An aspartate on one helix of the target sits at the heart of this binding site, where a leucine, an arginine and a phenylalanine of the starting binder converge on it. The target is the PAE0736-like N-terminal domain-containing protein from Thermoproteus, and the binder is a helical minibinder of 90 residues. All structures and effects described here come from computation, not experiment.

Target sequence: MAVILATTIGGKEAAIARDLCDCLYGQGDTAVVCEPISPGVFYAKFSDKSVLDRCLSMKYFKAMIKRVELYDGVSDSAPSQGYSRARRVGKYIFIKF

Starting binder: MSKAEEILKEAEKAIEKVEKTDDLEEAKKIAKELVEFIAKEVKTPNAERFVKLMEKRYTEAKDPKQVLDVVRFIKRMFEDEDFAKLMGLE

In silico complex, binder last:
Amino acid sequence: MAVILATTIGGKEAAIARDLCDCLYGQGDTAVVCEPISPGVFYAKFSDKSVLDRCLSMKYFKAMIKRVELYDGVSDSAPSQGYSRARRVGKYIFIKF
Amino acid sequence: MSKAEEILKEAEKAIEKVEKTDDLEEAKKIAKELVEFIAKEVKTPNAERFVKLMEKRYTEAKDPKQVLDVVRFIKRMFEDEDFAKLMGLE
């Protein structure tokens, strides 16, 4: 499973996160988790990159999602080692190995 | 008129009706009618999954604005040609 960190219009992050996960789930990625983090920011855990890319390419998501960053994982604590990059956003730490 | 165009027209009617009501149960009835229309038009496994997901979403809505989000999302999805094809509309 992988994670994207996404930026939206502030105040819309909860609705857009749900819309994206419904798009992913509806197209067969049933293990998705999407949560708002802060104004204009949410994350999405996904398992099928091709399904994610299809959803993100839709006019609606292109218009509403400003920036997408790909990570290998998300947690509430920093791993002690074994990563090349970590970014804290809110209470979450996004990790790239 | 194609099935996709019929669905989009019905979705637009639903949006307009939900925008005009402040009654949650009336809004849910409008969303239910739209989702049932879609379920009759498209009977693929992908469409069945989508219909069930939309039913859950409007059923869980706590106010008419959340129902409006559902009917708008339906319209936005069927506006996408690849999504319509995935649902079985060609």

The binder's helix 3 lies along target R18, D19, D22 and Y25. Helix 4 reaches from those aspartates to target C23, M58 and Y60, and helix 5 meets target Q27. Each design is made from the incumbent, the best design so far, and every replacement is in the binder.

## Design 1: L53A+E60Y+F73E

L53 rests on target D22 and Y25, E60 forms a salt bridge with target R18, and F73 covers target D19 and D22. The variant is predicted to be a severely compromised binder, with no reliable bound arrangement. A glutamate facing aspartates probably brings repulsion, though the lost salt bridge or the shortened leucine could matter as much.

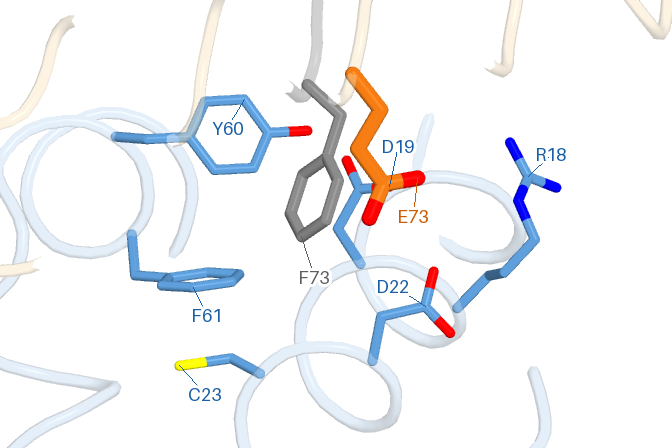
F73E near target R18, D19, D22 and Y60, with the old side chain gray, the new one orange and target residues blue. Throughout, dashed lines are the polar contacts of just the one model drawn; the text follows the consensus of the predictions, so the two can differ.

## Design 2: R57L+E60L+F73Y+D80S

R57 pairs with target D19 and D22 while lying against the like-charged target R18, the partner of binder E60. F73 covers the same aspartates, and D80, in a loop, touches target M58. Carrying these replacements, the binder is expected to attach far less firmly. Its placement is uncertain, but leucines cannot form the salt bridges that plausibly position helix 3.

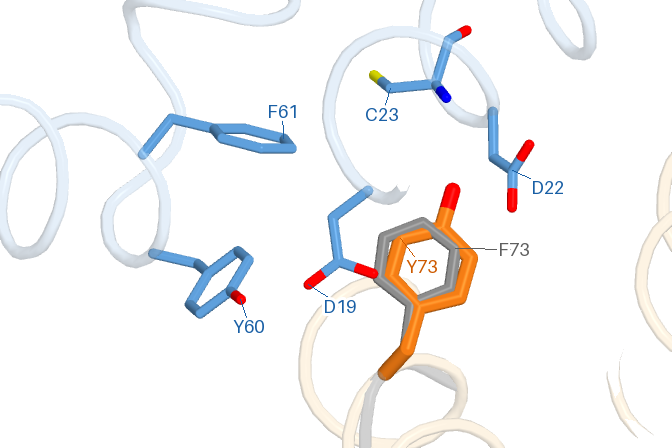
F73Y laid onto the incumbent's pose, near target D19, D22 and Y60.

## Design 3: R76V

R76, on helix 4, lies against target Y60. The computed verdict is reduced binding, and no dependable pose emerges. Valine may be too short to reach the ring, and its branching near the backbone generally suits helices poorly.

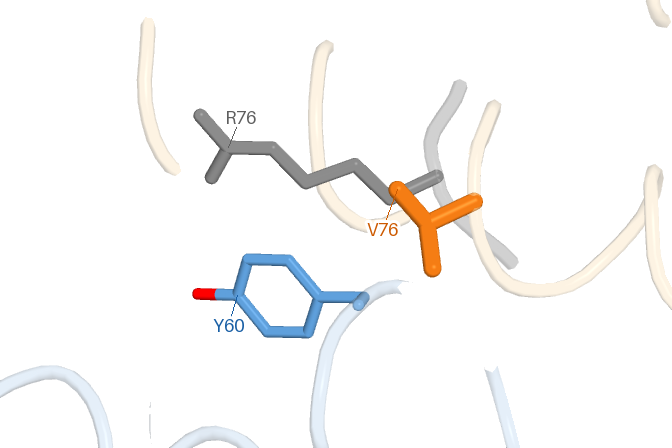
R76V beside target Y60.

## Design 4: R57S+E60K+R76K

R57 pairs with target D19 and D22, E60 pairs with target R18, and R76 leans on target Y60. With these replacements, the binder is predicted to bind much less readily. Its contacts cannot be assigned, but charge offers a likely reason: serine leaves the aspartates without their positive partner, while K60 would repel target R18.

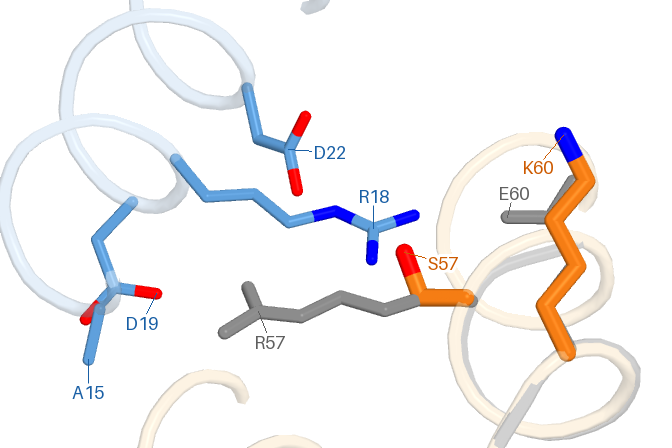
R57S+E60K laid onto the incumbent's pose, near target R18, D19 and D22.

## Design 5: M77L

M77, on helix 4, nestles against target C23 and M58. In the prediction, this binder underperforms the incumbent and finds no convincing pose. Leucine is also hydrophobic, so the loss suggests that the spot needs methionine's slender, flexible shape.

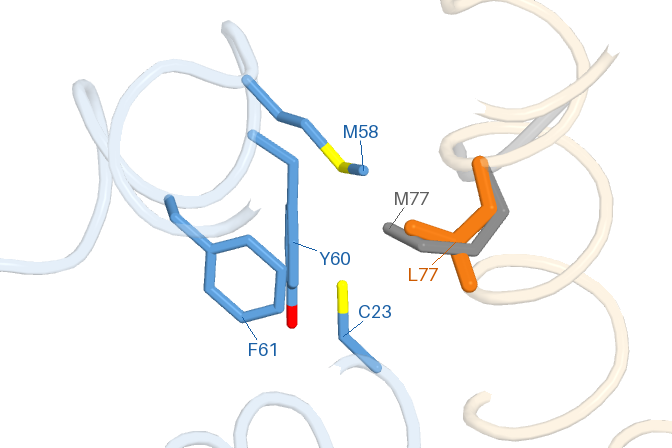
M77L among target C23, M58, Y60 and F61.

## Design 6: R49Q+F73I+R76K+L86Y

R49 touches target Y25, F73 target D19 and D22, R76 target Y60, and L86 target Q27. The variant is modelled as a compromised binder whose position is unresolved. Isoleucine may cover less surface than the phenylalanine ring, but with changes across the whole binding face, no one replacement can be blamed.

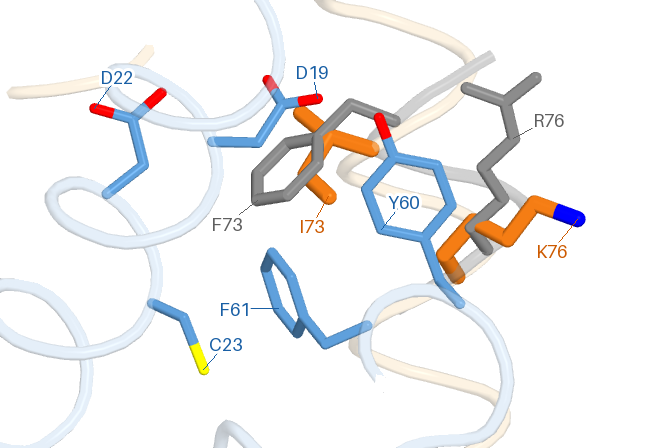
F73I+R76K near target D19, D22 and Y60.

## Design 7: R49S+R76M+M77L+L86S

R49 and R76 rest on target Y25 and Y60 respectively, M77 on target C23 and M58, and L86 on target Q27. So altered, the binder is expected to attach much less firmly, and it cannot be placed with confidence. M77L was unfavorable alone and probably contributes again.

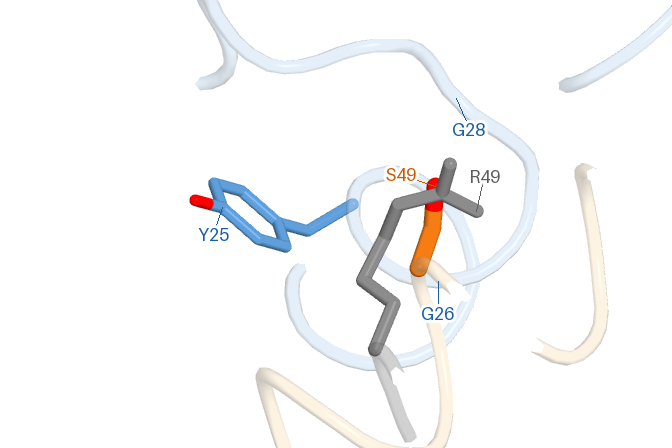
R49S near target Y25, G26 and G28.

## Design 8: M87Q

M87, on helix 5, has no lasting contact with the target. The predicted verdict is improved binding, and M87Q is carried forward in the new incumbent. Q87 makes no lasting contact either, but its neighbor L86 shifts from target Q27 to target R54. A polar residue here may let helix 5 settle differently, though the contacts do not establish why that helps.

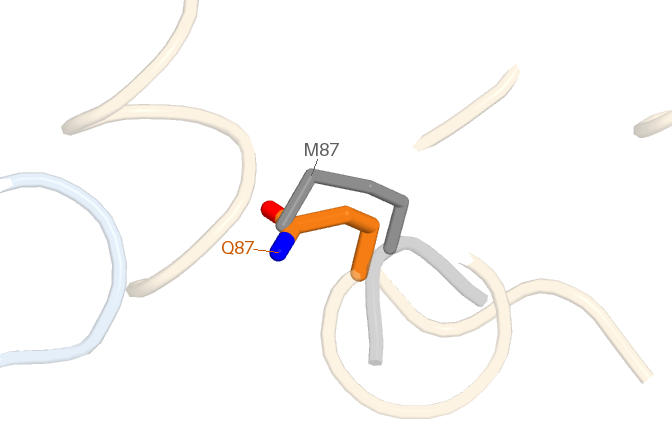
M87Q, with no target residue near enough to be drawn.

## Design 9: N46S+L53Y+R57N

Along helix 3, N46 grazes target G26 and Q27, L53 sits on target D22 and Y25, and R57 bridges target D19 and D22. The binder is now predicted to bind far less readily, with no settled pose. Asparagine lacks arginine's charge and reach, and a tyrosine at binder position 53 may crowd the opposing helix.

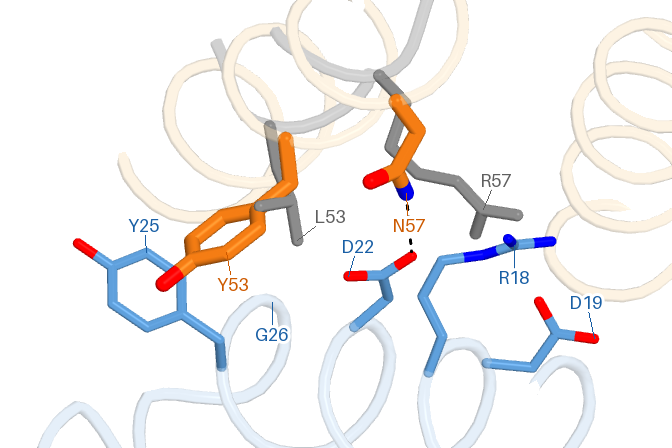
L53Y+R57N facing target R18, D19, D22 and Y25.

## Design 10: L53Y+R57K+R76F+M77W

L53 and R57 meet at target D22, and R76 touches target Y60. In this incumbent, M77 contacts target F61 as well as C23 and M58. The modelled binder falls far short of the incumbent and yields no trustworthy complex. Lysine preserves the charge, so the trouble may be aromatic bulk or the loss of arginine's hydrogen-bonding geometry.

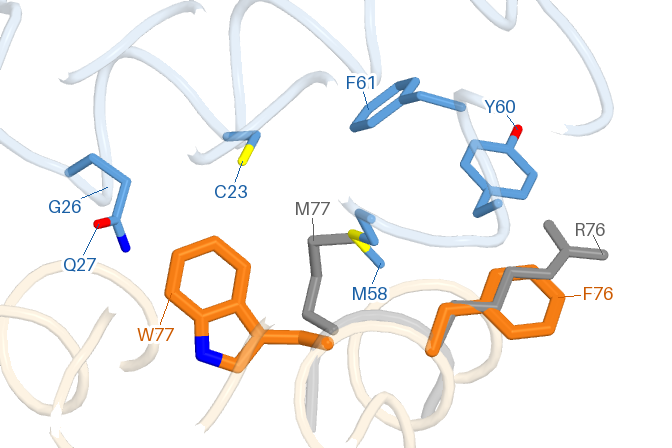
M77W+R76F near target C23, M58, Y60 and F61.

## Design 11: M54L+F73Y+R76N+L86Y

M54 brushes target D22, F73 covers target D19 and D22, R76 meets target Y60, and L86 lies on target R54. The variant behaves computationally as a compromised binder. Its pose is undetermined, so a poorly accommodated hydroxyl at binder position 73 and lost reach at 76 are only possibilities.

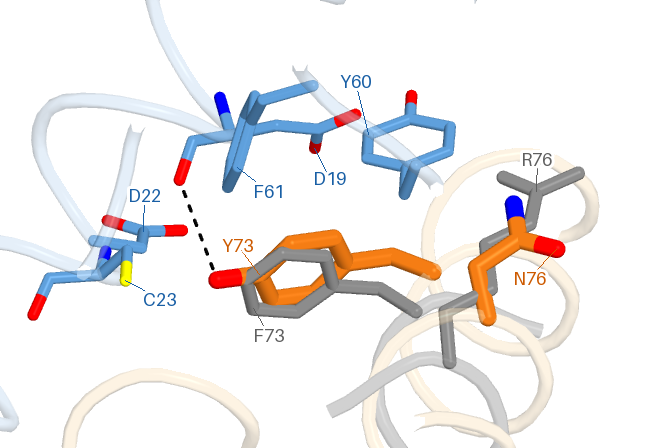
F73Y+R76N near target D19, D22 and Y60.

## Design 12: R49V+M54R+R57N+R76F

R49 lies over target Y25 and G26, M54 just reaches target D22, R57 pairs with target D19 and D22, and R76 touches target Y60. Carrying this set, the binder is predicted to hold on far less firmly. No clear pose results, and the arginine introduced at 54 apparently cannot make up for losing R57 amid the other changes.

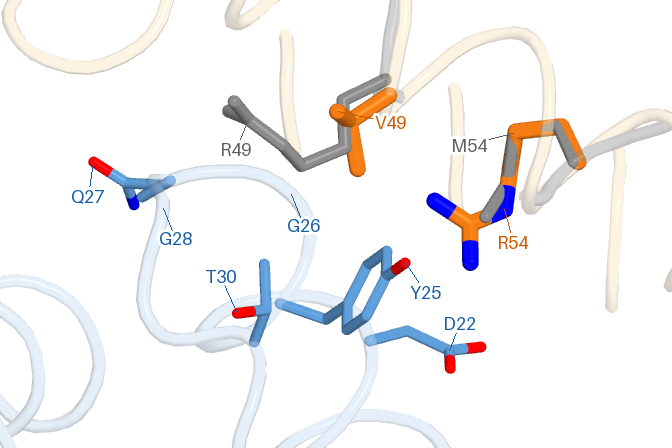
R49V+M54R laid onto the incumbent's pose, near target D22, Y25 and G26.

## Design 13: N46E+E60Y+F73L

N46 skims target G26 and Q27, E60 pairs with target R18, and F73 rests on target D19 and D22. The computed verdict is greatly reduced binding, without a credible pose. Losing the salt bridge is a plausible cause, as is giving up the flat ring of F73.

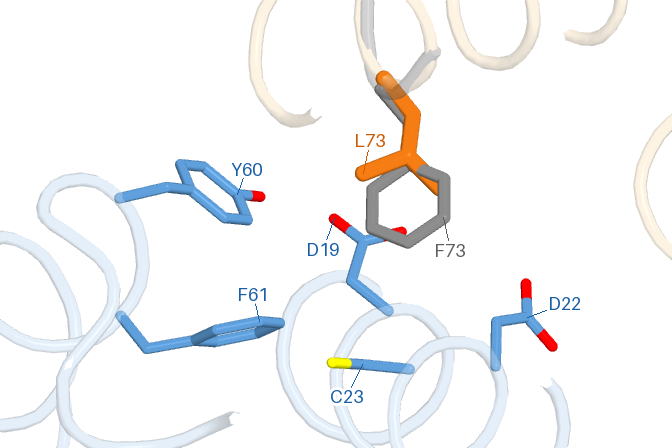
F73L near target D19, D22, Y60 and F61.

## Design 14: D69S

D69, on helix 4, does not consistently touch the target. With serine there, the binder is expected to bind less readily. S69 makes only glancing contact with target R18, which does not explain the loss. Perhaps the aspartate attracts that arginine from a distance.

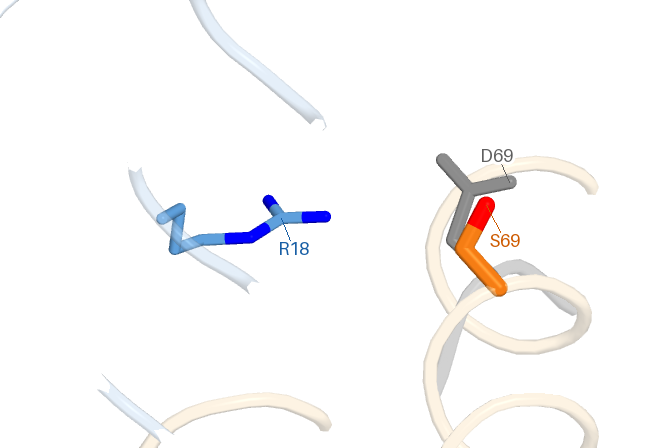
D69S beside target R18.

## Design 15: D82E

D82, on helix 5, has no regular partner on the target. In the prediction, this binder performs about like the incumbent, and D82E is not kept. The longer E82 lies against target R54, but no salt bridge appears, and this extra packing seems to be worth little.

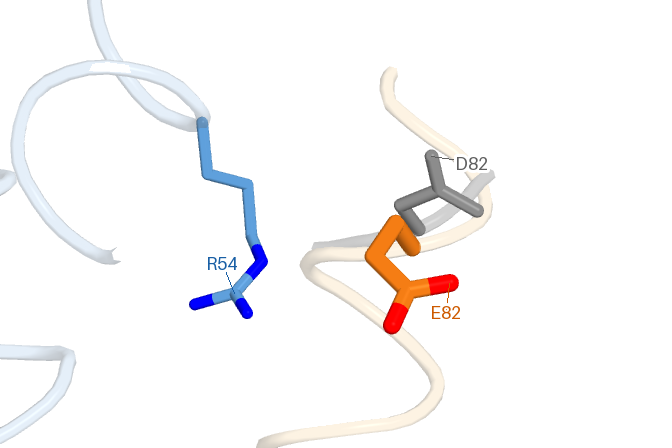
D82E beside target R54.

## Design 16: R49A+F73N+F83A+L86A

R49 covers target Y25 and G26, F73 target D19 and D22, F83 target Q27, and L86 target R54. The variant is predicted to be a badly compromised binder with no definite placement. Shrinking so many large side chains probably removes contact surface and may loosen the binder's own fold.

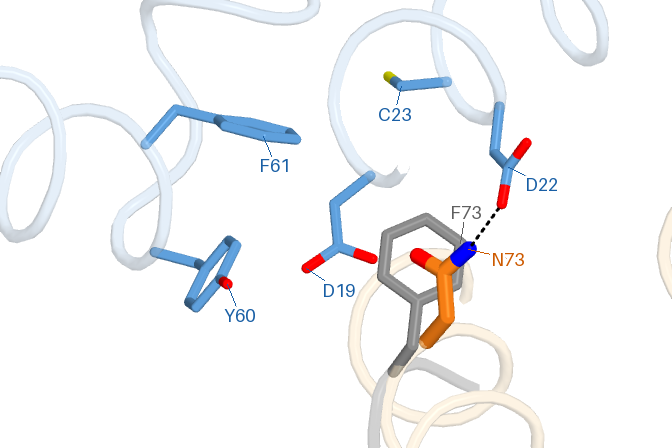
F73N near target D19, D22, C23 and Y60.

## Design 17: L53M+F73L+D80N+L86M

L53 touches target D22 and Y25, F73 target D19 and D22, D80 target M58, and L86 target R54. With these replacements, the binder is expected to attach far less firmly, and its contacts are uncertain. The hydrophobic positions all stay hydrophobic, which hints that their shape matters too.

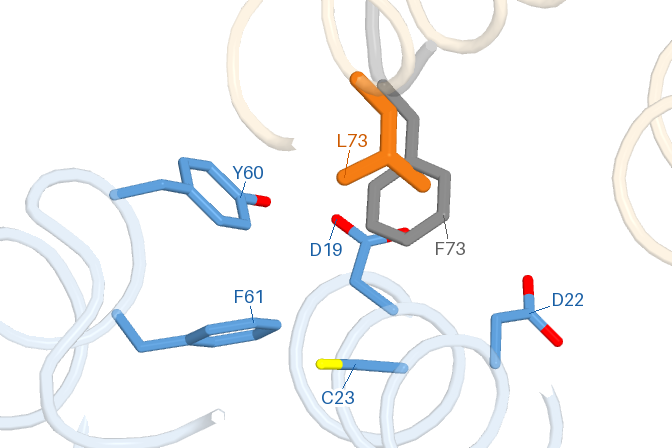
F73L facing target D19, D22, C23 and F61.

## Design 18: R49N+L53V+R76H

R49 rests on target Y25 and G26, L53 on target D22 and Y25, and R76 on target Y60. The predicted verdict is greatly improved binding, and all three replacements join M87Q in the incumbent.

Each new side chain keeps its predecessor's partners. Elsewhere, N46 settles onto target Q27, D80 hydrogen-bonds to the backbone of target K59, and F73 trades target D22 for F61, while M77 loses target C23. Smaller side chains may let the helices seat better, and histidine offers target Y60 a compact ring. Smallness alone is unlikely to suffice, given R76V, and no single replacement can be credited.

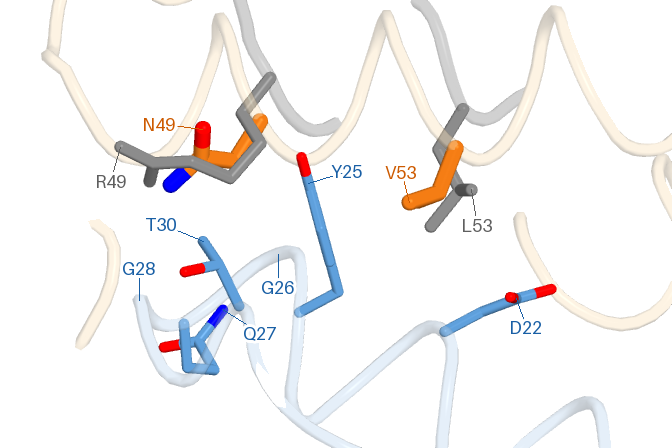
R49N+L53V facing target D22, Y25 and G26.

## Design 19: D69S+D80N+E81K+L86S

D69 now grazes target A15, D80 bonds to the backbone of target K59, E81 has no stable target contact, and L86 lies on target R54. The binder is predicted to bind more readily and becomes the incumbent.

N80 rests on target M58 in place of the backbone bond, S86 meets target Q27, and neither S69 nor K81 holds a contact. N46 gains packing on target G26 and a hydrogen bond to the backbone of target G28, and binder F50 also reaches G26. Meanwhile N49 leaves target G26, F73 leaves target F61, and F83 leaves target C23. The gain may reflect a better fit around the target's glycines, or the binder's loss of negative charge. D69S was unfavorable alone, so it either acts differently here or is outweighed.

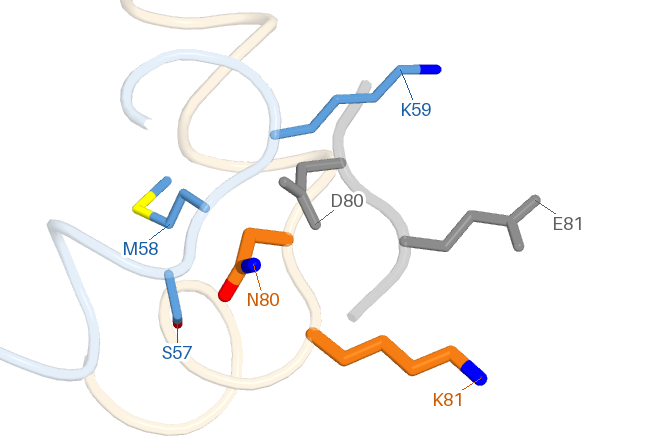
D80N+E81K near target S57, M58 and K59.

## What this target wants

The best design overall is design 19, which carries R49N+L53V+D69S+R76H+D80N+E81K+L86S+M87Q. It is predicted to bind far better than the starting binder, with a confidently modelled interface.

Final binder: MSKAEEILKEAEKAIEKVEKTDDLEEAKKIAKELVEFIAKEVKTPNAENFVKVMEKRYTEAKDPKQVLSVVRFIKHMFENKDFAKSQGLE

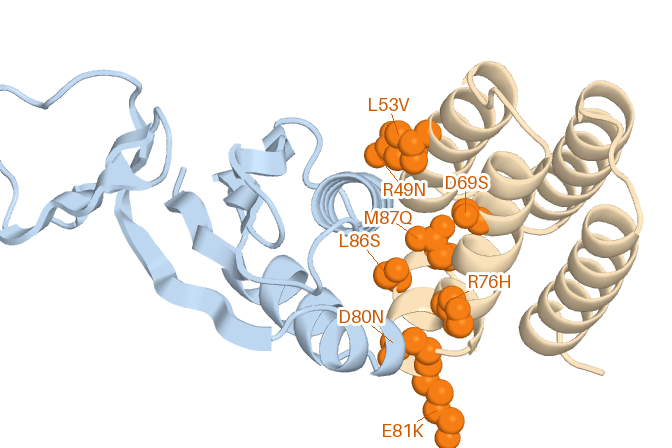
The final complex, with the target pale blue, the binder pale orange and side chains that differ from the start as orange spheres.

The predictions favor complementary charges on helix 3: arginine at binder position 57 for target D19 and D22, and glutamate at 60 for target R18. Every design that replaces either fares far worse, although always alongside other changes.

On helix 4, they favor phenylalanine at 73 and methionine at 77. In the final model, F73 lies on target D19, D22 and Y60, and M77 on target C23, M58 and F61. All designs lacking F73 lose ground, but only the preference for M77 is supported by a lone replacement.

Against target Y25 and Y60, the favored side chains are compact: N49, V53 and H76, supported as a set. Around target G26 to G28, they are largely polar. N46 bonds to the target backbone there, and Q87, the only replacement to help on its own, bonds to the backbone of target G26 in the final model.

The predictions argue against removing the salt bridges, pointing an acid at the target's aspartates, adding bulky aromatics at binder positions 53, 76 and 77, or stripping away several large packing residues at once. Those warnings rest on combined replacements, whereas valine at 76 and leucine at 77 each weaken predicted binding by themselves.